The starting design was a 71-residue minibinder with two helices, both lying against a largely helical MarR-type helix-turn-helix protein from Anaerobacillus.

Target sequence: MGLEEKSQQQTYNQIDHQTVEDLMQAFIRLKRKHIEATNDKKTSEARALVLLSHAPEEGLQIIELSKKMHVSSPFITQLINKMEESGWIIRKNDPKDRRVVRVVLSESGWEAADAVKKQFHQRFTSLAEYLGPEDSRQLSKLLNKTFQFFNSKAGE

Starting binder sequence: SSSSEDEVFSQAMTAVNAALDLVEEMMEEDERRGGGTEEERRERRRRIRRTAIVIMLLAAFLAFFFNNLNQ

Co-folded model of the target and the binder:
């Protein structure tokens, strides 16, 4: 009994070391993908659509949007030009300062923002179908624990 | 949903989309390979599921760092 338990304990410890290395590799790959997504124009358009869909009725100043997106002034200017070409946003002059430009969603911009949110939901649905109901519930439980942990730390 | 939840969702999108992109690539690679015995396919899928759970949890961690850096 003791020798078999030691062998199982050693195997468990070796799996834990392999698990740590797998976690590190997953984090490196995720970080690389994250950098790629930050530079991706379609991802930036989707983020801007969602941010503007939650903005006040008067919209956001261009500088406010660039700060919320953590992008440079040249990047946000190019993004806004592209989104205006797509018909998703409307530029307005700020009534208090005509040099300040605010952006709001057009009607088609609201539709595009809704589509982004629905597609995001669908991606989670596809993941849950791949994982199956038990693994999906476990993922949800672990995510909630993670969010509770970080929210507790942030609130302190 | 509330405005606070939607704002967190928007701020986390980059990390979560990166994680979903990575997981979806793994799922597509699994489907493309398609071969092997039923047991080999089952084991491969089990590994992919575990890795996907880890990746999604790491994305939650990255999203937290973005929220903290925005302060």
């Amino acid at each position: 009994m003791g020798l078999e338990e030691k062998s199982q304990q050693q195997t468990y410890n070796q799996i834990d070391h392999q698990t740590v290395e797998d976690l590190m590799q997953a984090f490196i790959r995720l970080k690389r993908k994250h950098i790629e997504a930050t530079n991706d124009k379609k991802t930036s358009e989707a983020r801007a659509l969602v941010l503007l869909s939650h903005a006040p009725e008067e919209g956001l100043q261009i500088i406010e949007l660039s700060k919320k997106m953590h992008v440079s002034s040249p990047f946000i200017t190019q993004l806004i030009n592209k989104m205006e070409e797509s018909g998703w946003i409307i530029r307005k002059n700020d009534p208090k300062d005509r040099r300040v430009v605010r952006v709001v969603l057009s009607e088609s911009g609201w539709e595009a923002a809704d589509a982004v949110k629905k597609q995001f939901h669908q991606r989670f649905t596809s993941l849950a179908e791949y994982l199956g109901p038990e693994d999906s519930r476990q993922l949800s439980k672990l995510l909630n624990k993670t969010f509770q942990f970080f929210n507790s730390k942030a609130g302190e | 949903s509330s405005s606070s939840e939607d704002e967190v969702f928007s701020q986390a999108m980059t990390a979560v989309n990166a994680a979903l992109d990575l997981v979806e690539e793994m799922m597509e690679e699994d489907e493309r390979r398609g071969g092997g015995t039923e047991e080999e396919r089952r084991e491969r899928r089990r590994r992919i599921r575990r890795t996907a759970i880890v990746i999604m949890l790491l994305a939650a961690f990255l999203a937290f760092f973005f929220n903290n850096l925005n302060q």

Binder helix 1 ran past the target's His34, Val50, Phe120 and Arg123, mixing nonpolar contacts with salt bridges. Helix 2 met the target's Tyr130 and a hydrophobic surface that included Leu23, Leu139, Leu143 and Phe150. All structures and binding effects described here were computed, so experiments might tell a different story. Each variant was built on and compared with the parent sequence, meaning the best design up to that point.

M27Y replaced a helix 1 methionine that rested against the target's Tyr130. Predicted affinity was lower. The new tyrosine still touched Tyr130, but the binder's Arg45 lost contact with that residue and its Arg49 lost a hydrogen bond to the Tyr130 backbone, gaining a salt bridge to target Asp135. The rigid ring may have displaced its neighbors.

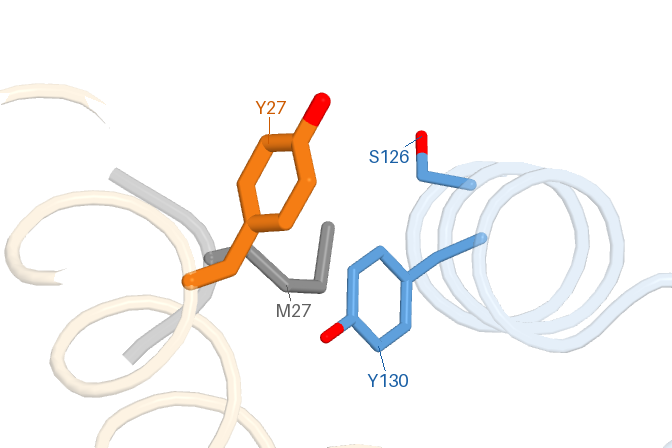
M27Y beside target Ser126 and Tyr130, with the old side chain in gray, the new one in orange and target residues in blue. These views use one predicted model apiece and draw its polar contacts as dashes; a bond that most other predictions lack is treated as absent in the text.

L22S, E24S, L57K and A59V came together. On the target, Leu22 had touched Arg29, Leu30 and Lys33, Glu24 had paired with Arg123, Leu57 had sat among Leu139, Leu142 and Leu143, and Ala59 had grazed Leu30. The set was predicted to be strongly deleterious, and no reliable binding mode emerged. Placing a charge among leucines is a plausible cause, though the other mutations may have contributed.

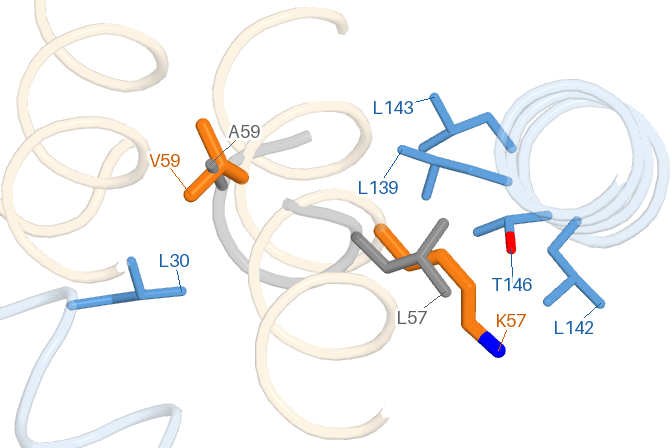
L57K and A59V with target Leu30, Leu139, Leu142 and Leu143.

A18L enlarged a helix 1 alanine tucked against the target's Lys33 and His34. It lowered predicted affinity, and the binder could not be placed with confidence. The helices probably approach too closely here to admit a leucine.

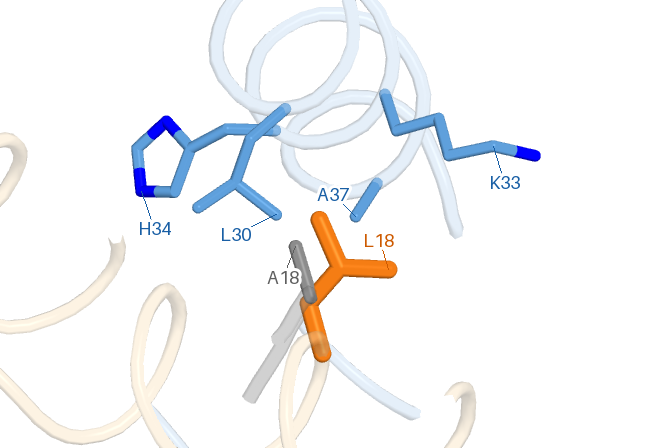
A18L near target Leu30, Lys33, His34 and Ala37.

M13I changed a helix 1 residue that contacted target Ala46, Arg47 and Val50. Predicted affinity was higher. Isoleucine kept Arg47 and Val50 and exchanged Ala46 for Phe120, while the binder's Ser10 gained a backbone hydrogen bond with target Arg47. A compact, branched side chain may fill this site better than flexible methionine. The variant became the parent sequence.

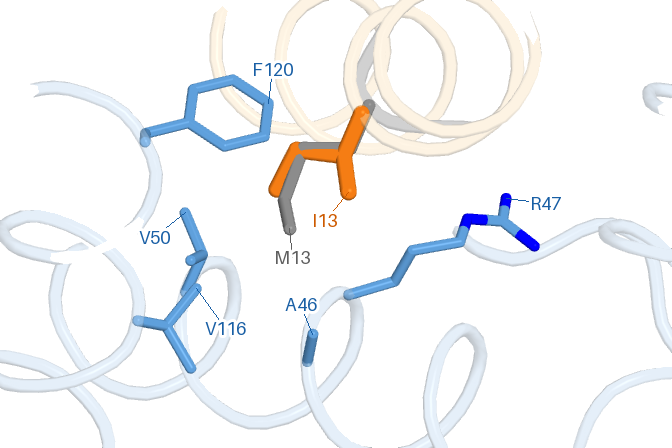
M13I among target Ala46, Arg47, Val50 and Phe120.

A18H put histidine in place of the alanine facing target Lys33 and His34. Predicted affinity was much lower, with no dependable model of the complex. Both a nonpolar and a polar replacement had now fared badly, which suggests that size was the obstacle.

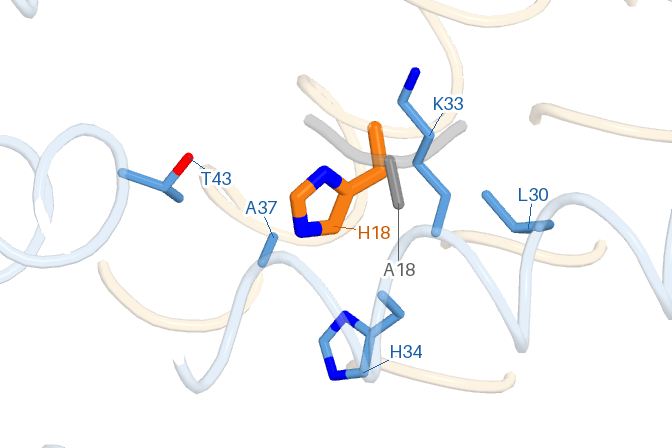
A18H near target Lys33, His34 and Ala37.

R49E reversed the charge of a helix 2 arginine that lay against target Tyr130 and Leu131 and hydrogen-bonded to the Tyr130 backbone. This was predicted to be highly deleterious and left the binder's placement uncertain. Glutamate cannot donate that hydrogen bond, and the target's nearby Asp135 would likely repel it.

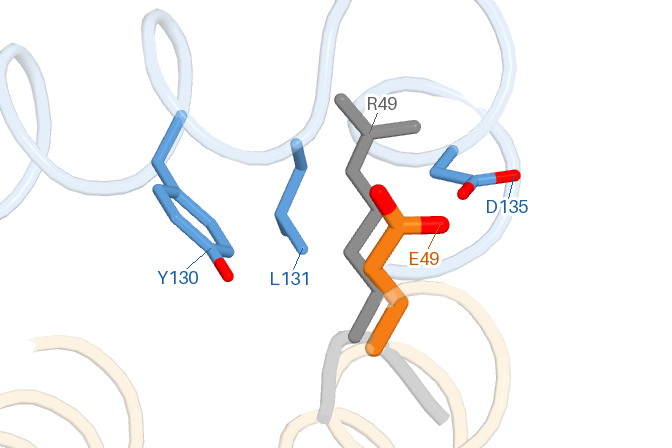
R49E with target Tyr130, Leu131 and Asp135.

The next variant combined S3E, N17H, I53L and I55V. Ser3 had hydrogen-bonded to target Lys68, and Asn17 had touched Phe120 and hydrogen-bonded to Arg123. In helix 2, Ile53 had met target Leu131, Asp135 and Leu139, and Ile55 had met Ala26. Predicted affinity fell sharply. His17 kept both contacts and added Thr43, but Glu3 had no stable partner, Leu53 lost Leu131, and Val55 only brushed the target. Hydrogen bonds from the binder's Asp30 and Arg49 to Tyr130 also vanished, so the cost may have been spread over several sites.

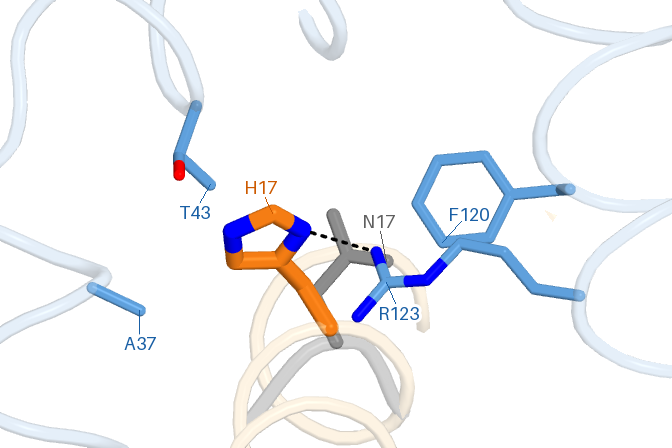
N17H with target Thr43, Phe120 and Arg123.

L69V shortened a residue near the end of helix 2 that made no consistent contact with the target. It was predicted to be neutral. Valine likewise stayed clear of the interface, which probably explains the indifference.

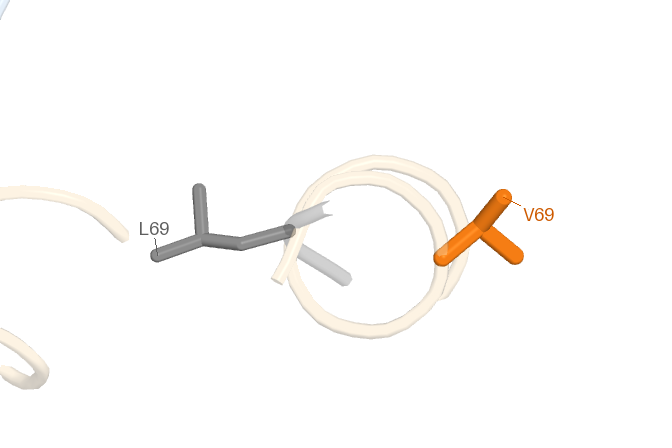
L69V, with the old binder laid onto the new pose and no target residue close enough to draw.

D6E, N17D, R49K and N68K were introduced at once. Asp6 had touched target His54, Asn17 had engaged Phe120 and Arg123, Arg49 had engaged Tyr130 and Leu131, and Asn68 had skimmed Phe150. The combination was predicted to be beneficial and became the parent sequence. Asp17 kept Phe120, formed a salt bridge with Arg123 and hydrogen-bonded to Thr43. Lys49 kept both partners, moving its hydrogen bond to the Leu131 backbone. Glu6 stayed on His54, and the binder's new Lys68 remained peripheral. The added charge pair is an attractive explanation, but no mutation was tested alone.

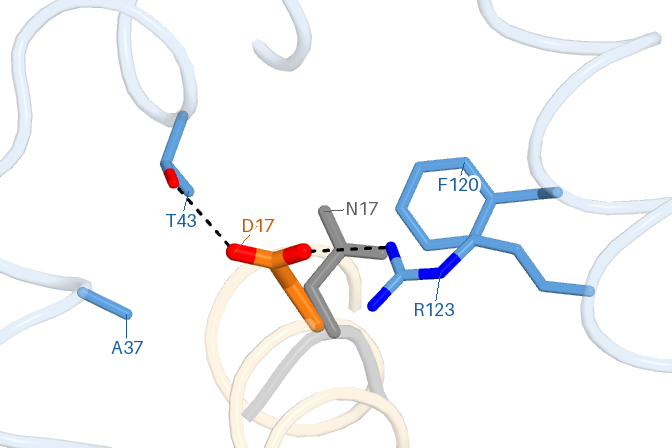
N17D with target Thr43, Phe120 and Arg123.

S10A and A52I altered a helix 1 serine lying against target Leu51 and a helix 2 alanine with no lasting target contact. Together they gave higher predicted affinity, and both were carried forward in the parent sequence. Ala10 stayed on Leu51, Ile52 reached Tyr130, and the binder's Lys49 gained a salt bridge to Asp135. Alanine suits a helix and a nonpolar neighbor, while isoleucine adds packing against the ring, so either or both could have helped.

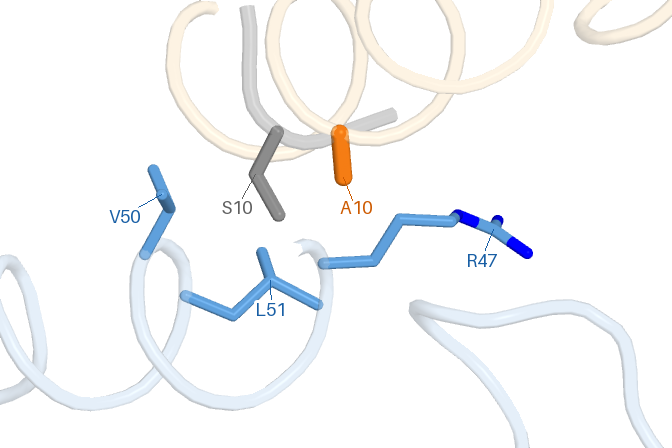
S10A near target Arg47, Val50 and Leu51.

F61A and F64V removed two helix 2 rings that rested on target Phe150. Predicted affinity was about the same. Both smaller residues still touched Phe150, and the binder's Val64 and Ala60 picked up Phe147. Closer packing may have made up for the lost bulk.

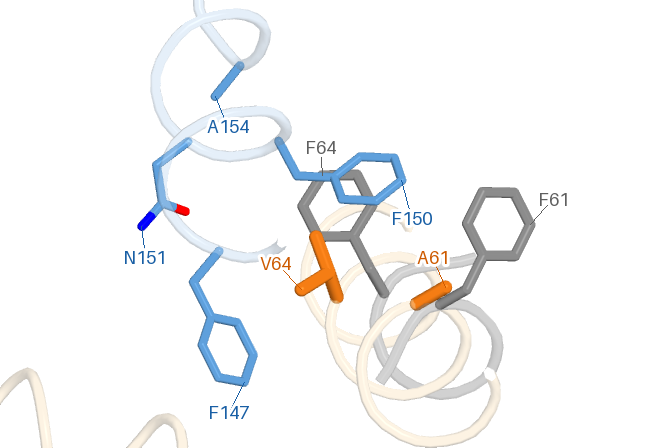
F61A and F64V with target Phe147 and Phe150.

Q11N shortened a helix 1 glutamine that made only glancing contact with target Arg47, Lys68 and His70. The mutation was predicted to be neutral. Asparagine just brushed Arg47, consistent with a position at the edge of the interface.

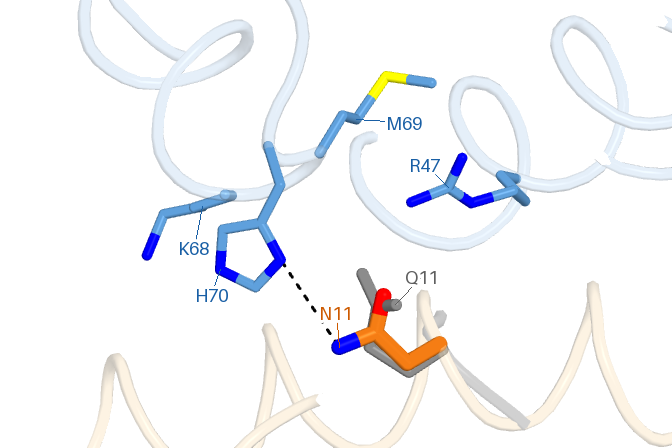
Q11N near target Arg47, Lys68 and His70.

V23A trimmed a helix 1 valine that grazed target Leu127. Predicted affinity was essentially unchanged. Alanine made no regular contact, so the original one had probably contributed little.

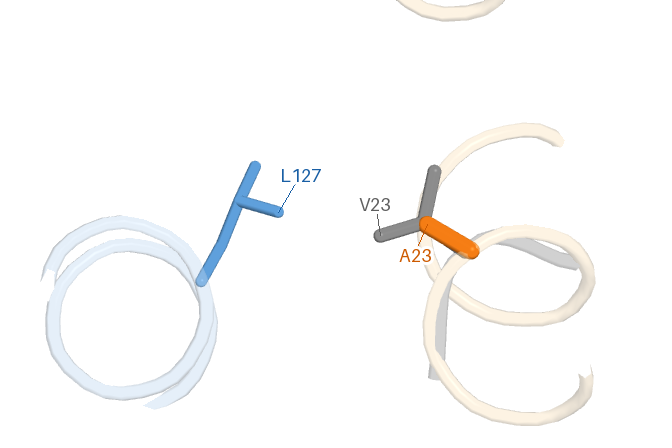
V23A beside target Leu127.

L20I, V23H, R47Y and A59L made up another variant. Leu20 had nestled against target Phe120, Arg123 and Phe124, Val23 had grazed Leu127, the binder's Arg47 had paired with target Asp22, and Ala59 had lacked a steady partner. Predicted affinity was far lower, and no trustworthy pose was found. Reshaping a well-packed leucine, losing a salt bridge and adding bulk were all possible causes.

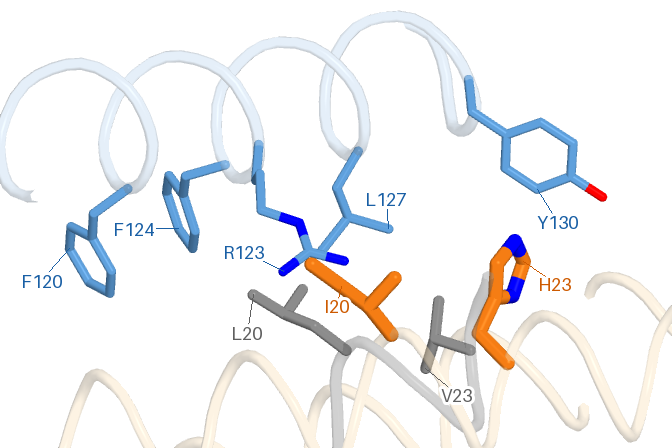
L20I and V23H with target Phe120, Arg123, Phe124 and Leu127.

Q11N was then paired with F66L. Gln11 had lightly touched target Arg47, Lys68 and His70, while Phe66 had no stable contact in the parent sequence. The pair was predicted to be neutral. Asn11 now hydrogen-bonded to target Arg47, Leu66 skimmed His34, and the binder's Arg47 and Phe61 picked up Gln18 and Thr146, respectively. The contacts do not explain why these additions brought no gain.

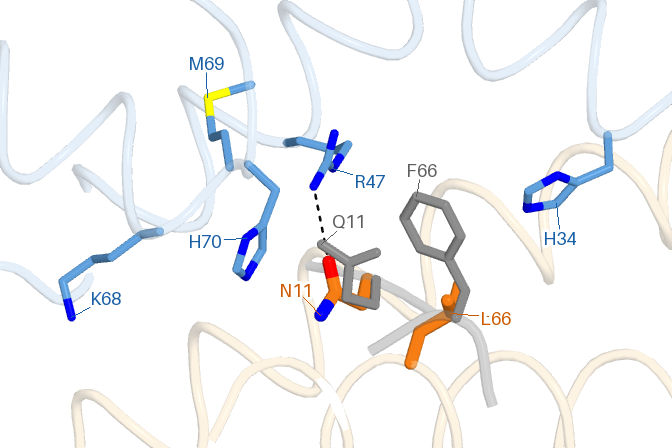
Q11N and F66L with target His34, Arg47, Lys68 and His70.

T14S, E25W, R47N and V54F spanned both helices. Thr14 had contacted target His34, Ala37 and Thr38 and hydrogen-bonded to the target's Arg47. The binder's Glu25 and Arg47 had formed salt bridges with Lys33 and Asp22, respectively, and Val54 had brushed Leu23. The set was predicted to be deleterious. Ser14 kept only faint contacts, and both salt bridges disappeared. Phe54 settled against Leu23, but this apparently did not offset the losses.

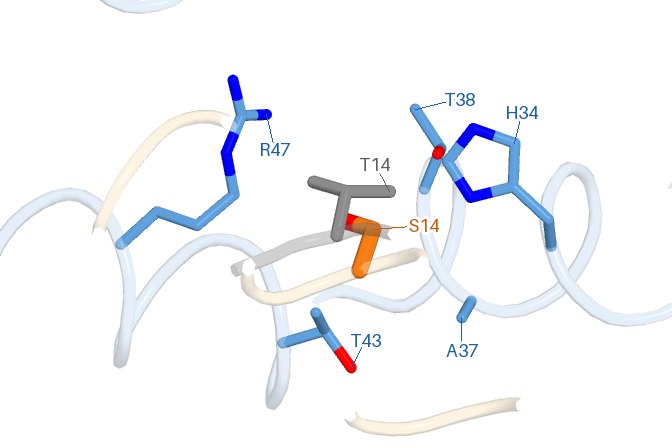
T14S among target His34, Ala37, Thr38 and Arg47.

M26A, K49R, F61A and F64S were made together. Met26 had grazed target Arg29, Lys49 had engaged Tyr130, Leu131 and Asp135, and both phenylalanines had rested on Phe150. Predicted affinity dropped steeply. Ala26 lost contact, Arg49 kept its salt bridge but lost Tyr130 and the backbone hydrogen bond, and the binder's Ile53 left Leu139. Ala61 and Ser64 still touched Phe150. Since F61A had been tolerated alongside F64V, suspicion falls on a polar serine in a nonpolar patch or on the other two mutations.

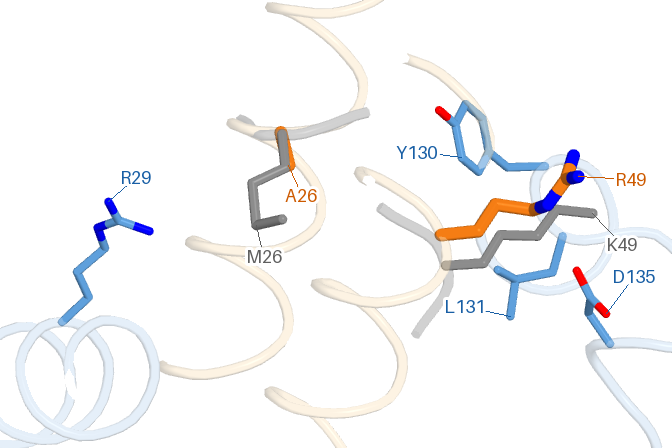
K49R and M26A with target Arg29, Tyr130, Leu131 and Asp135.

F9Y and L58V changed two residues with only light contacts in the parent sequence, Phe9 with target Val50 and Leu58 with Phe27 and Leu30. They were predicted to be strongly deleterious. Tyr9 nevertheless packed against Val50 and His54, and Val58 against Phe27 and Leu30, while the binder's Asn70 lost target His70. These contacts do not account for so large a drop.

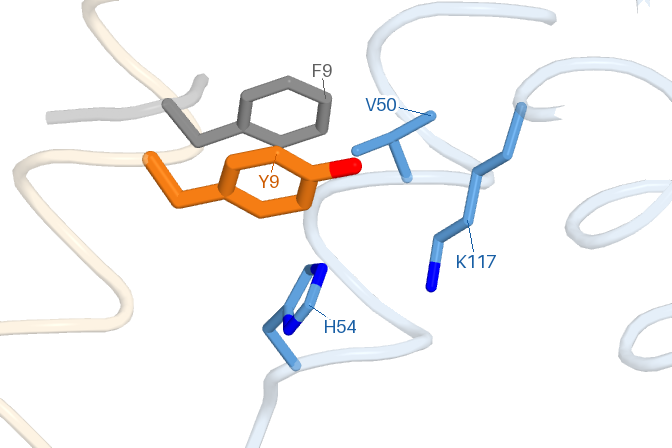
F9Y near target Val50, His54 and Lys117.

E7D and D30L changed two acidic residues in helix 1. Glu7 had formed a salt bridge with target Lys68, and Asp30 had hydrogen-bonded to Tyr130. Predicted affinity was lower. The shorter Asp7 hardly reached Lys68, and Leu30 of the binder touched Tyr130 but could not hydrogen-bond. Losing either polar interaction might explain the result.

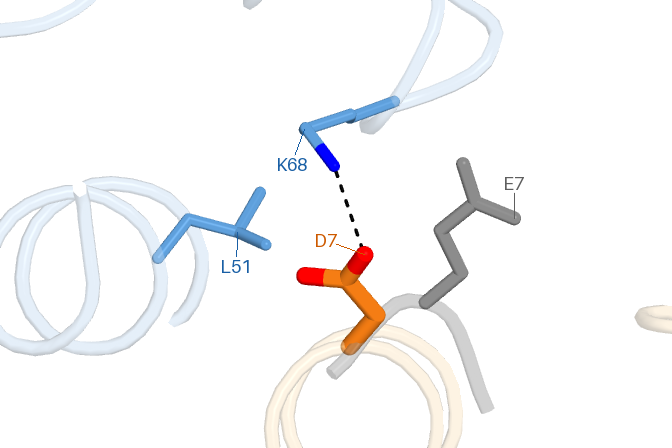
E7D near target Leu51 and Lys68.

The best design overall was the parent sequence established by S10A and A52I, which also carried M13I, D6E, N17D, R49K and N68K. Its predicted affinity was much higher than that of the starting design, and its interface was modelled with confidence.

Final binder sequence: SSSSEEEVFAQAITAVDAALDLVEEMMEEDERRGGGTEEERRERRRRIKRTIIVIMLLAAFLAFFFNKLNQ

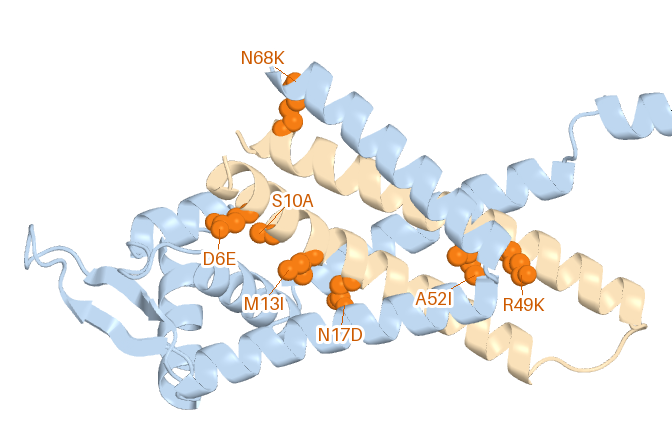
The final complex, with the target in pale blue, the binder in pale orange and side chains that differ from the start as orange spheres.

The predictions favored a nonpolar core bordered by matched charges. In binder helix 1, this meant isoleucine at 13 against target Val50 and Phe120, with Val16 and Leu20 on Phe120 and Phe124, and a small alanine at 18. In helix 2, the binder's Ile53, Met56 and Leu57 covered the patch around target Leu139. Nonpolar residues at 61 and 64 faced Phe150 and did not have to be aromatic.

Around that core, the favored design offered acidic residues at 17, 21 and 24 to target Arg123, at 25 to Lys33 and at 7 to Lys68. It paired binder Arg47 and Lys49 with target Asp22 and Asp135, respectively, and surrounded Tyr130 with the binder's Met27, Asp30, Ile48 and Ile52. Many of these preferences rest on modelled contacts or grouped mutations. Single mutations argued most clearly against bulk at 18, glutamate at 49 and tyrosine at 27, while the combinations cautioned against a charge at 57 and against giving up salt bridges or hydrogen bonds for extra packing.